# Fitting a nanobody to a HEPN domain

A helical surface that mixes carboxylates with small hydrophobic patches poses a chemical problem: a binder must cover it while compensating for the water that polar groups lose. Here that surface belongs to a HEPN domain-containing protein from Rhodothermales. All structures and binding effects below are computed predictions, not experimental findings.

Target: MSETSKSGEDPTEALLQKANQALDDASYLLEDDRVEAAMNRAYYAAFHAARAALLTEGEEPTSHAGILSRFSYHFVRTGRISEEVGKVLARAETDRNRADYDAFSVFEIQAAEDLVGDVSQFIEAVGQVIKNHRE

Starting nanobody: EVQLVESGGGLVQTGDSLRLSCAASGSSFYFFEMAWFRQAPGKQRELVARVLVSGYPDYADFAKVRFTISRDTAKQTVYLQMSSLRPEDTAVYYCAVLRRGEYYWGQGTQVTVSS

Computed backbone of the complex, before any changes:
């Protein structure tokens, strides 16, 4: 009769889907020369992926600072995600903050392209951590 | 300058499978869209499938069941796995990337399916 609750509806997977959608949006915006918008979307792609990873530790911080802090604690400081990959989250936050604090900030398209690529690799690394949690 | 190198085409029989690949080189860009198009003799070039930077695919109706597109974003490489090939799939297959609203094309690879 009614569908039983489906185990396939996974909030961790939903957050990864949000991350992937934001990544595609960032790339699309770059094709339209919307550099600052693309960097914003790239940040949210990394943000959603970090949230997905934190769910595997039973954590749901709601602030940007909380997500940065708890992600570093659980995944970067423990070596589960390399420092090189993990620093992408902090860099994306820094770039977003520069745009907010400096009305005259200018970002080169190359910097946004690099960020999109680095965030793509960050999301892949998070995906692997999530797969390893599930065995 | 973006350069696209296709491979994997050839002559096969009805029912066979082929895997096409295409690598983008000379660029550090992560393209929003990589795609395969095809052009049969006397016909217009038509989309077969496209795949976004996240790996999300989109297919033409004729391709949805028999073809699978994928990409390795780190390698800037796109693949087209074709199965259950038919003579009407005979065409030059072109790799494409979308950049700033325009497609950039490879030289194409011939796929010929005999009965």
């Amino acid at each position: 009769m009614s569908e039983t609750s489906k185990s396939g509806e996974d909030p961790t997977e939903a957050l990864l889907q949000k991350a992937n959608q934001a990544l595609d949006d960032a790339s699309y915006l770059l094709e339209d020369d919307r550099v600052e918008a693309a960097m914003n979307r790239a940040y949210y792609a990394a943000f959603h992926a970090a949230r997905a990873a934190l769910l595997t530790e039973g954590e749901e911080p709601t602030s940007h600072a909380g997500i940065l802090s708890r992600f570093s604690y659980h995944f970067v400081r423990t070596g589960r995600i390399s420092e090189e990959v993990g620093k992408v989250l902090a860099r994306a936050e820094t770039d977003r903050n520069r745009a907010d604090y400096d009305a005259f900030s200018v970002f080169e398209i190359q910097a946004a392209e690099d960020l999109v690529g680095d965030v793509s690799q960050f999301i892949e690394a998070v995906g692997q951590v999530i797969k390893n949690h599930r065995e | 300058e973006v350069q696209l190198v296709e491979s994997g085409g050839g002559l096969v029989q009805t029912g066979d499978s082929l895997r096409l690949s295409c690598a983008a080189s000379g660029s550090s860009f992560y393209f929003f869209e990589m795609a395969w198009f095809r052009q049969a003799p006397g016909k217009q070039r038509e989309l077969v499938a496209r795949v976004l930077v996240s790996g999300y695919p989109d297919y033409a109706d004729f391709a949805k069941v028999r073809f699978t597109i994928s990409r390795d974003t780190a390698k800037q490489t796109v693949y087209l796995q074709m199965s259950s090939l038919r003579p009407e799939d005979t065409a030059v297959y072109y790799c494409a990337v979308l950049r700033r609203g325009e497609y950039y094309w490879g030289q194409g690879t011939q796929v010929t399916v005999s009965s």

Numbering is sequential along each chain, without an antibody scheme. Every replacement is in the binder, and each design is built on and compared with the running best, which changes only when beaten.

## Leu52Asp

Does Leu52Asp improve predicted binding? No, it makes it worse. In CDR2, Leu52 rests against target Asp24, whereas the variant cannot be placed reliably. Facing one carboxylate with another probably causes repulsion.

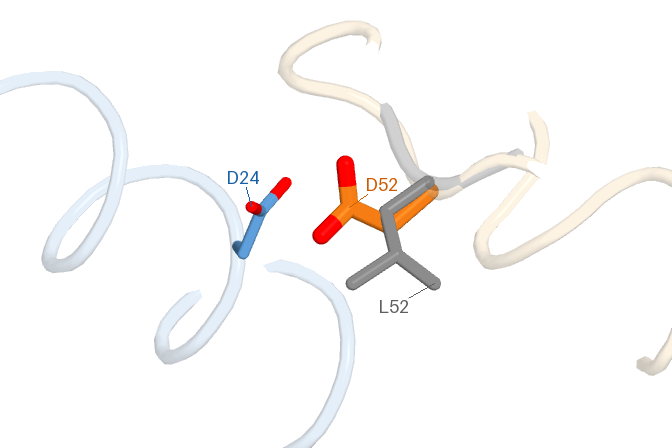
Leu52Asp is overlaid on the earlier pose near target Asp24, with the old side chain gray, the new orange and the target blue. Each close-up shows one of several predicted models, with close polar atoms joined by dashes; the text goes by what most predictions agree on, which may be fewer bonds.

## Ser54Gly/Arg99Tyr

True or false: Ser54Gly/Arg99Tyr strengthens binding. False; predicted binding weakens. Binder Ser54 touches target Asn20 and hydrogen-bonds to target Asp24, while CDR3's Arg99 grazes target Glu31. No dependable pose remains, and losing either the hydroxyl or the charge could be responsible.

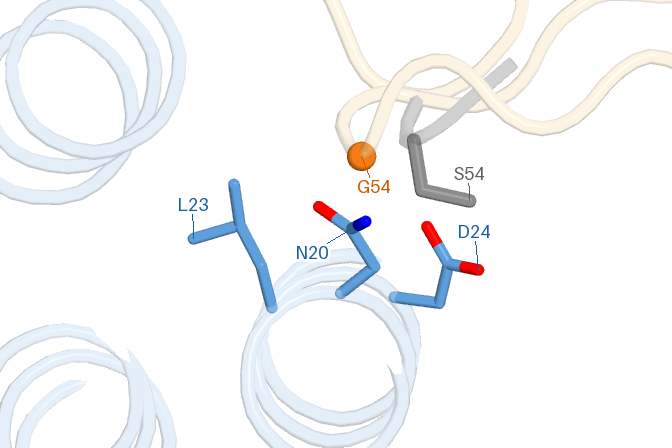
Ser54Gly is shown with target Asn20, Leu23 and Asp24.

## Tyr30Ser/Arg100Tyr

Is Tyr30Ser/Arg100Tyr likely to make the binder stickier? No, it is predicted to be less sticky. CDR1's Tyr30 lies against target Gly117 and hydrogen-bonds to target Gln121, and binder Arg100 forms a salt bridge with target Asp33. With both replaced, the binder's placement is uncertain.

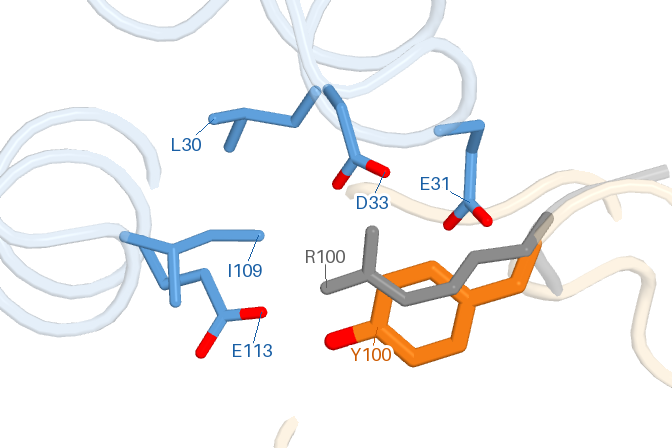
Arg100Tyr is overlaid on the earlier pose near target Glu31 and Asp33.

## Tyr56Trp

How would Tyr56Trp change the interaction? It is expected to weaken it. CDR2's Tyr56 only brushes target Asp24, and tryptophan yields no trustworthy pose. So slight a contact does not explain the loss.

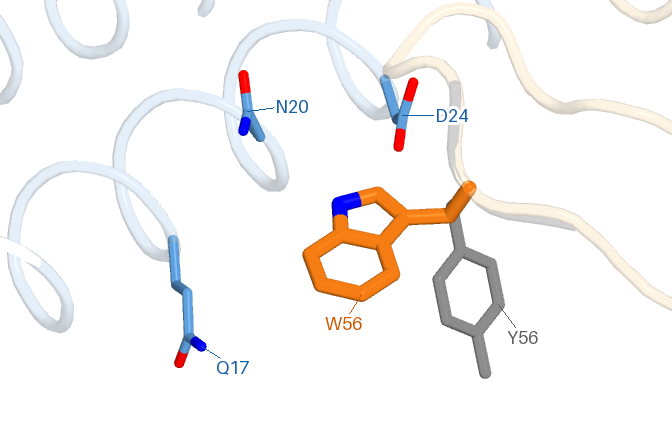
Tyr56Trp is overlaid on the earlier pose near target Gln17, Asn20 and Asp24.

## Tyr56Asn/Gly101Arg

Does Tyr56Asn/Gly101Arg improve predicted binding? Yes, and it becomes the running best. Binder Asn56 hydrogen-bonds to target Asp24, which tyrosine hardly reached. Where glycine had no steady contact, CDR3's Arg101 makes backbone hydrogen bonds with target Glu31 and a salt bridge with target Asp32. Binder Phe32 also shifts toward target Leu30, Glu113 and Val116. Both replacements offer donors to acidic residues, so either may help.

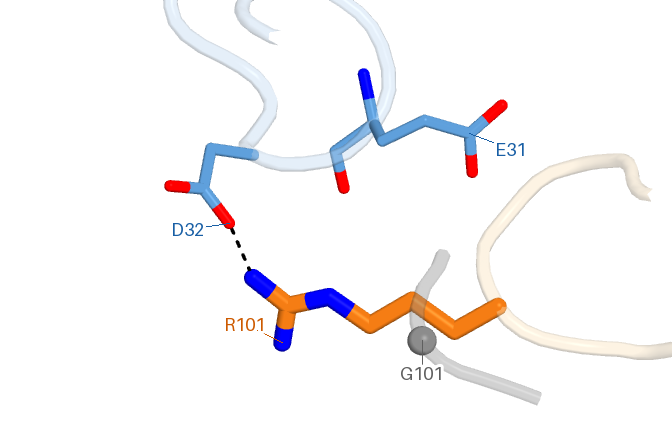
Gly101Arg is shown with target Glu31 and Asp32.

## Glu33Pro/Glu102Arg

True or false: Glu33Pro/Glu102Arg strengthens binding. False; computed binding is much weaker. Neither glutamate, in CDR1 or CDR3, steadily touches the target, and the variant has no reliable pose. Contacts offer no explanation, though proline might distort its loop.

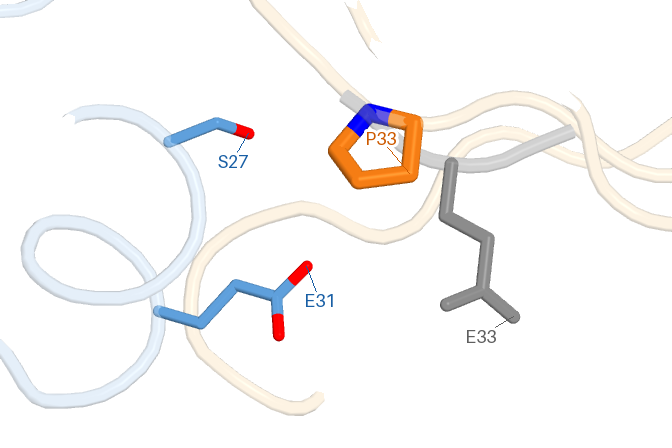
Glu33Pro is shown with target Ser27 and Glu31.

## Asn56Tyr/Arg100Trp

Is Asn56Tyr/Arg100Trp likely to make the binder stickier? No, far less sticky, by prediction. The design removes the amide bonded to target Asp24 and the arginine now paired with target Glu113, leaving no convincing pose. Aromatic rings may be poor substitutes for these polar partners.

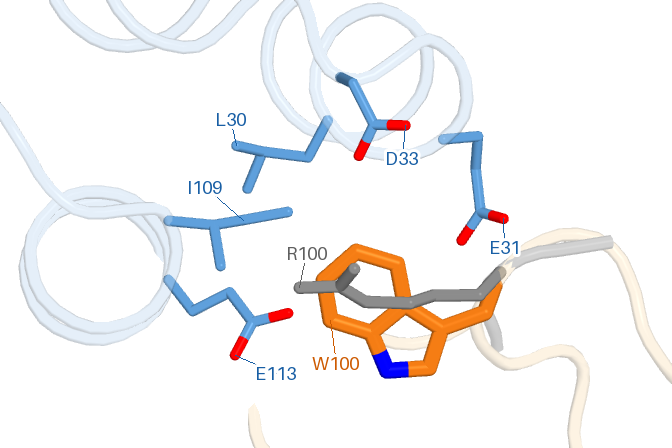
Arg100Trp is overlaid on the earlier pose near target Glu31, Ile109 and Glu113.

## Phe29Asn/Val53Ile

How would Phe29Asn/Val53Ile change the interaction? It is predicted to strengthen it greatly, and both replacements are kept. CDR1's Phe29 only skims the target, but Asn29 meets target Gly117 and hydrogen-bonds to target Asp118. In CDR2, valine contacts target Leu23, while isoleucine also reaches target Val116 and Ser120, plausibly filling a hydrophobic hollow. Binder Tyr30 moves onto target Ser27, Leu30 and Glu113. Neither replacement can take sole credit.

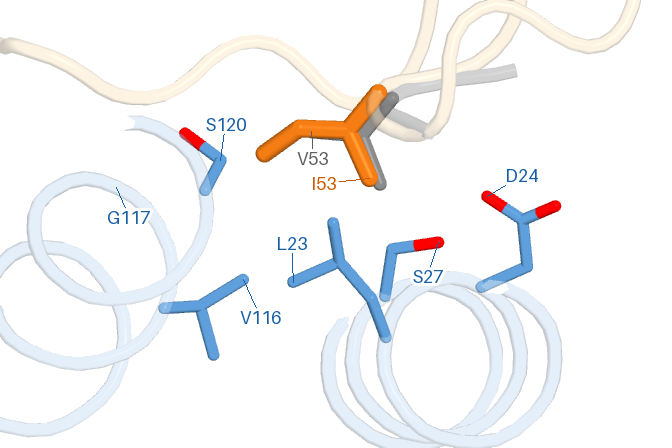
Val53Ile is shown with target Leu23, Val116 and Ser120.

## Phe32Asn/Ser54Ala

Does Phe32Asn/Ser54Ala improve predicted binding? No, it makes it far worse. CDR1's Phe32 now covers target Ser27, Tyr28 and Glu31; asparagine hydrogen-bonds there but leaves the tyrosine. Binder Ala54 still touches target Asn20 but loses serine's bonds to target Asp24. The new bonds apparently cannot repay these losses.

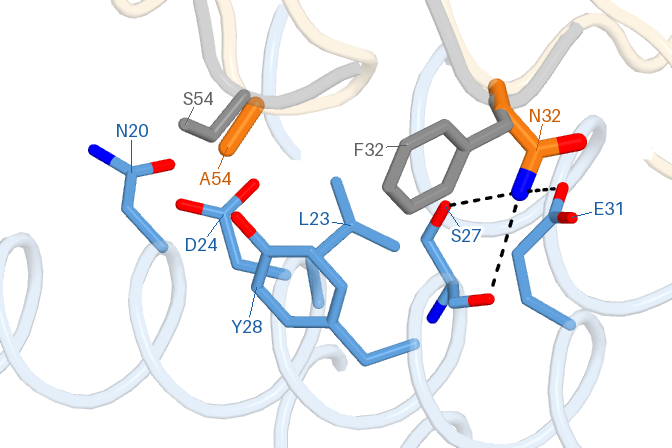
Phe32Asn/Ser54Ala is shown with target Asn20, Asp24, Ser27, Tyr28 and Glu31.

## Leu52Ile/Arg101Tyr

True or false: Leu52Ile/Arg101Tyr strengthens binding. False; modelled binding falls sharply. Leucine sits against target Asp24 and Tyr28, whereas isoleucine, branching nearer the backbone, just grazes the aspartate. Binder Tyr101 holds target Glu31 but loses arginine's salt bridge, now with target Asp33. Both shape and charge may matter.

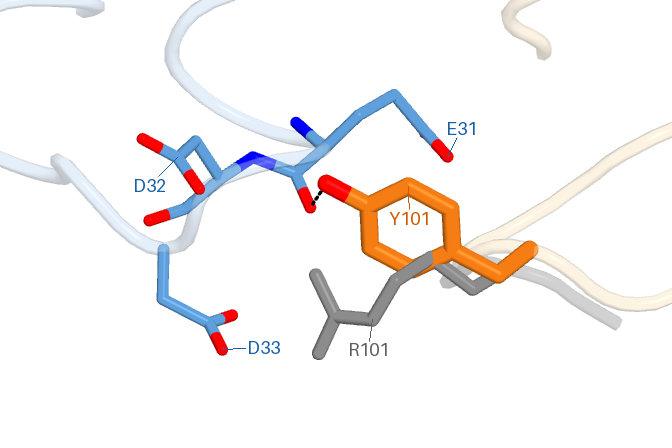
Arg101Tyr is shown with target Glu31, Asp32 and Asp33.

## Ser54Leu/Asn56Ser

Is Ser54Leu/Asn56Ser likely to make the binder stickier? No, it is expected to be much less sticky. Binder Leu54 trades hydrogen bonds with target Asp24 for packing against target Leu23, and binder Ser56 loses asparagine's now faint touch on that aspartate. The carboxylate is probably left short of partners.

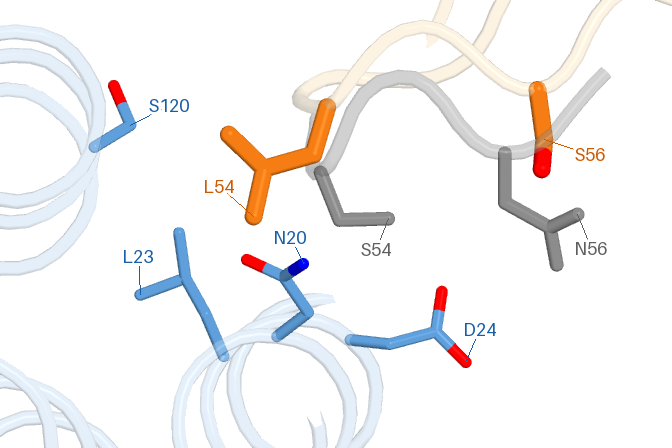
Ser54Leu/Asn56Ser is shown with target Asn20, Leu23 and Asp24.

## Tyr30Asp/Arg101Ser

How would Tyr30Asp/Arg101Ser change the interaction? It is predicted to weaken it greatly. The ring spanning target Ser27, Leu30, Glu113 and Val116 goes, as does the salt bridge to target Asp33, and no clear pose emerges. A more negative binder plausibly suits this acidic surface poorly.

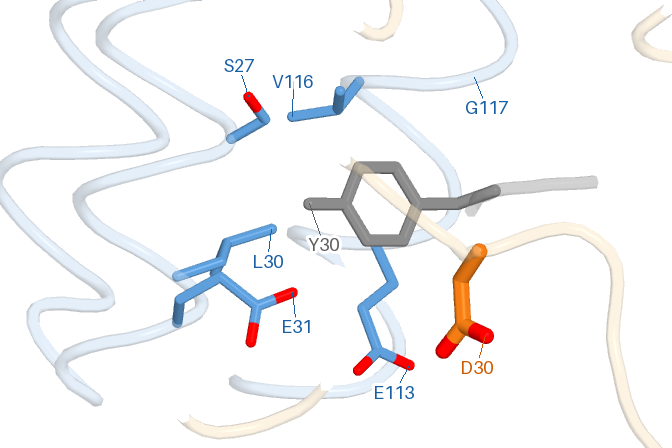
Tyr30Asp is shown with target Ser27, Leu30, Glu113 and Val116.

## Asn29Asp/Ser54Arg

Does Asn29Asp/Ser54Arg improve computed binding? No, it makes it much worse. Asparagine and serine hydrogen-bond to target Asp118 and Asp24 respectively; their replacements leave the pose unresolved. The new aspartate may be repelled, and arginine may be too large for serine's place.

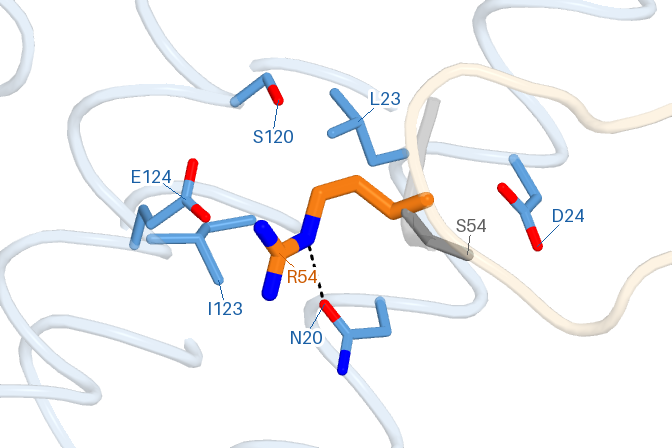
Ser54Arg is shown with target Asn20, Leu23 and Asp24.

## Ile53Phe

True or false: Ile53Phe strengthens binding. False; predicted binding gets weaker. Phenylalanine keeps isoleucine's partners, adding target Gly117 and a backbone hydrogen bond to target Asp24. However, binder Asn29 loses target Gly117 and Asp118, and binder Tyr30 stops packing against target Ser27. The larger ring may displace CDR1.

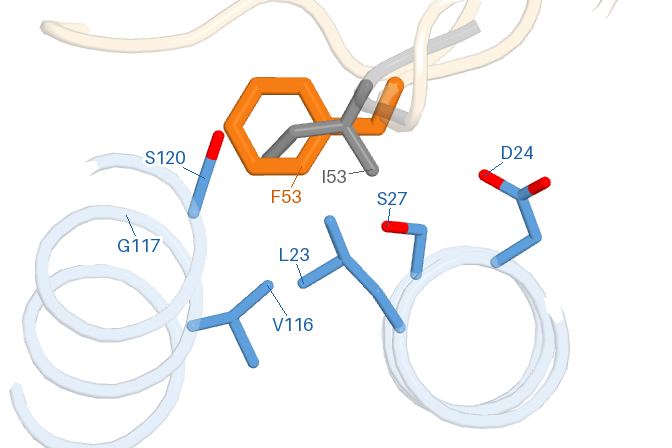
Ile53Phe is shown with target Leu23, Val116, Gly117 and Ser120.

## Asn56Leu/Arg100Lys

Is Asn56Leu/Arg100Lys likely to make the binder stickier? No, predicted affinity drops steeply. Leucine, like asparagine, only brushes target Asp24. Lysine exchanges arginine's links to target Gln110 and Glu113 for a salt bridge with target Asp33, while binder Asn29 loses its grip. Charge alone may not replace arginine's broad hydrogen-bonding group, though leucine could also contribute.

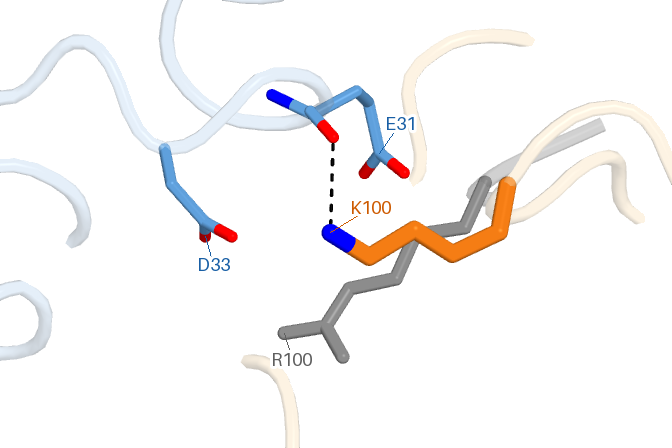
Arg100Lys is shown near target Glu31 and Asp33, with the old binder overlaid on the new pose.

## Asn29Lys

How would Asn29Lys change the interaction? It is predicted to strengthen it, giving a new running best. Lysine gives up asparagine's hydrogen bond and only skims target Asp114 and Asp118. Binder Tyr30 moves onto that helix and takes over the bond to target Asp118. The gain may reflect this rearrangement, or attraction between lysine and the nearby carboxylates.

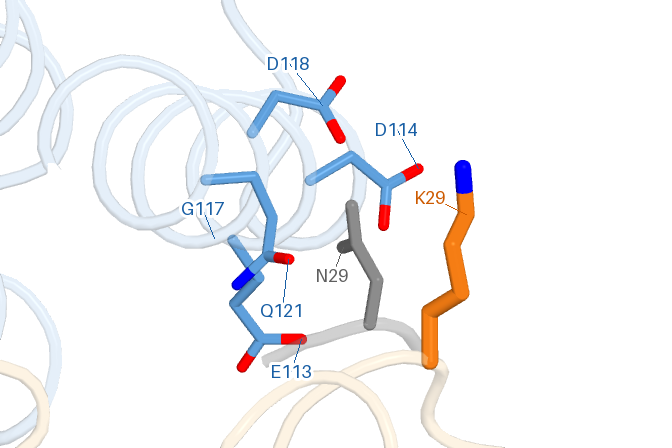
Asn29Lys is shown with target Asp114, Gly117 and Asp118.

## Tyr30Leu/Ile53Thr

Does Tyr30Leu/Ile53Thr improve predicted binding? No, it makes it far worse. Tyrosine spans target Asp114, Gly117, Asp118 and Gln121, whereas leucine reaches only target Val116. Threonine keeps target Leu23 and hydrogen-bonds to target Asp24 and Ser27, but loses target Ser120. Binder Arg101 also parts from target Asp33. Lost packing probably outweighs the added bonds.

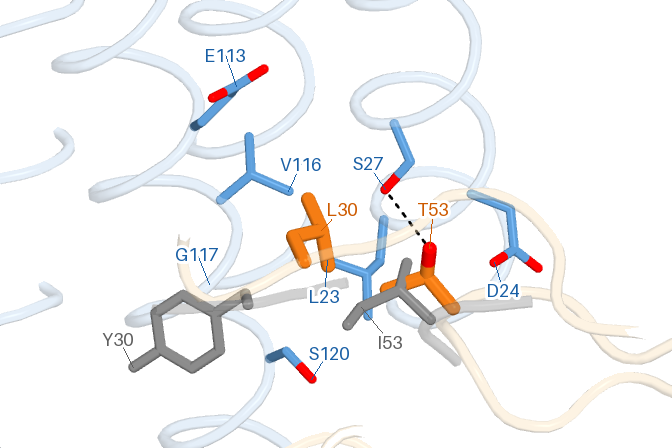
Tyr30Leu/Ile53Thr is shown with target Leu23, Asp24, Ser27 and Val116.

## What this target wants

The best design carries Phe29Lys/Val53Ile/Tyr56Asn/Gly101Arg. It has a confidently modelled interface and is predicted to bind far better than the start.

Final nanobody: EVQLVESGGGLVQTGDSLRLSCAASGSSKYFFEMAWFRQAPGKQRELVARVLISGNPDYADFAKVRFTISRDTAKQTVYLQMSSLRPEDTAVYYCAVLRRREYYWGQGTQVTVSS

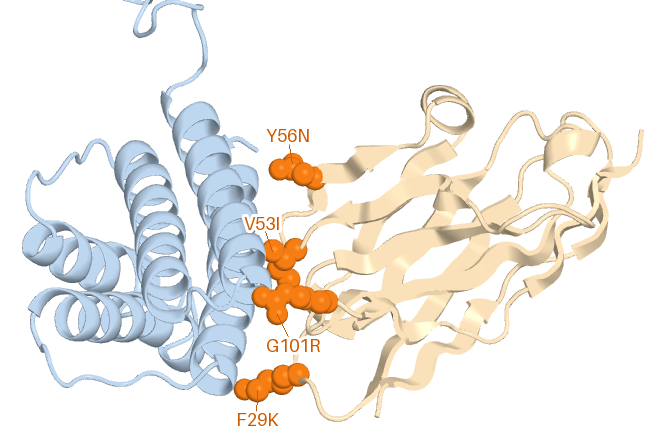
The final complex shows the target in pale blue and the binder in pale orange, with replaced side chains as orange spheres.

The predictions favor a binder that packs against the helices with aromatic Tyr30 and Phe32 and aliphatic Leu52 and Ile53. Beside these, they favor small donors, binder Ser54 and Asn56, for target Asp24. Positive side chains complete the interface: binder Arg99 and Arg100 pair with target Glu113, binder Arg101 pairs with target Asp32 and Asp33, and binder Lys29 lies near target Asp114 and Asp118.

Single replacements argue against aspartate at binder position 52, phenylalanine at 53 and tryptophan at 56. Paired replacements, which are less conclusive, argue against adding acids to CDR1, removing the rings of binder Tyr30 and Phe32, or replacing binder Ser54 or the arginines at 99 to 101.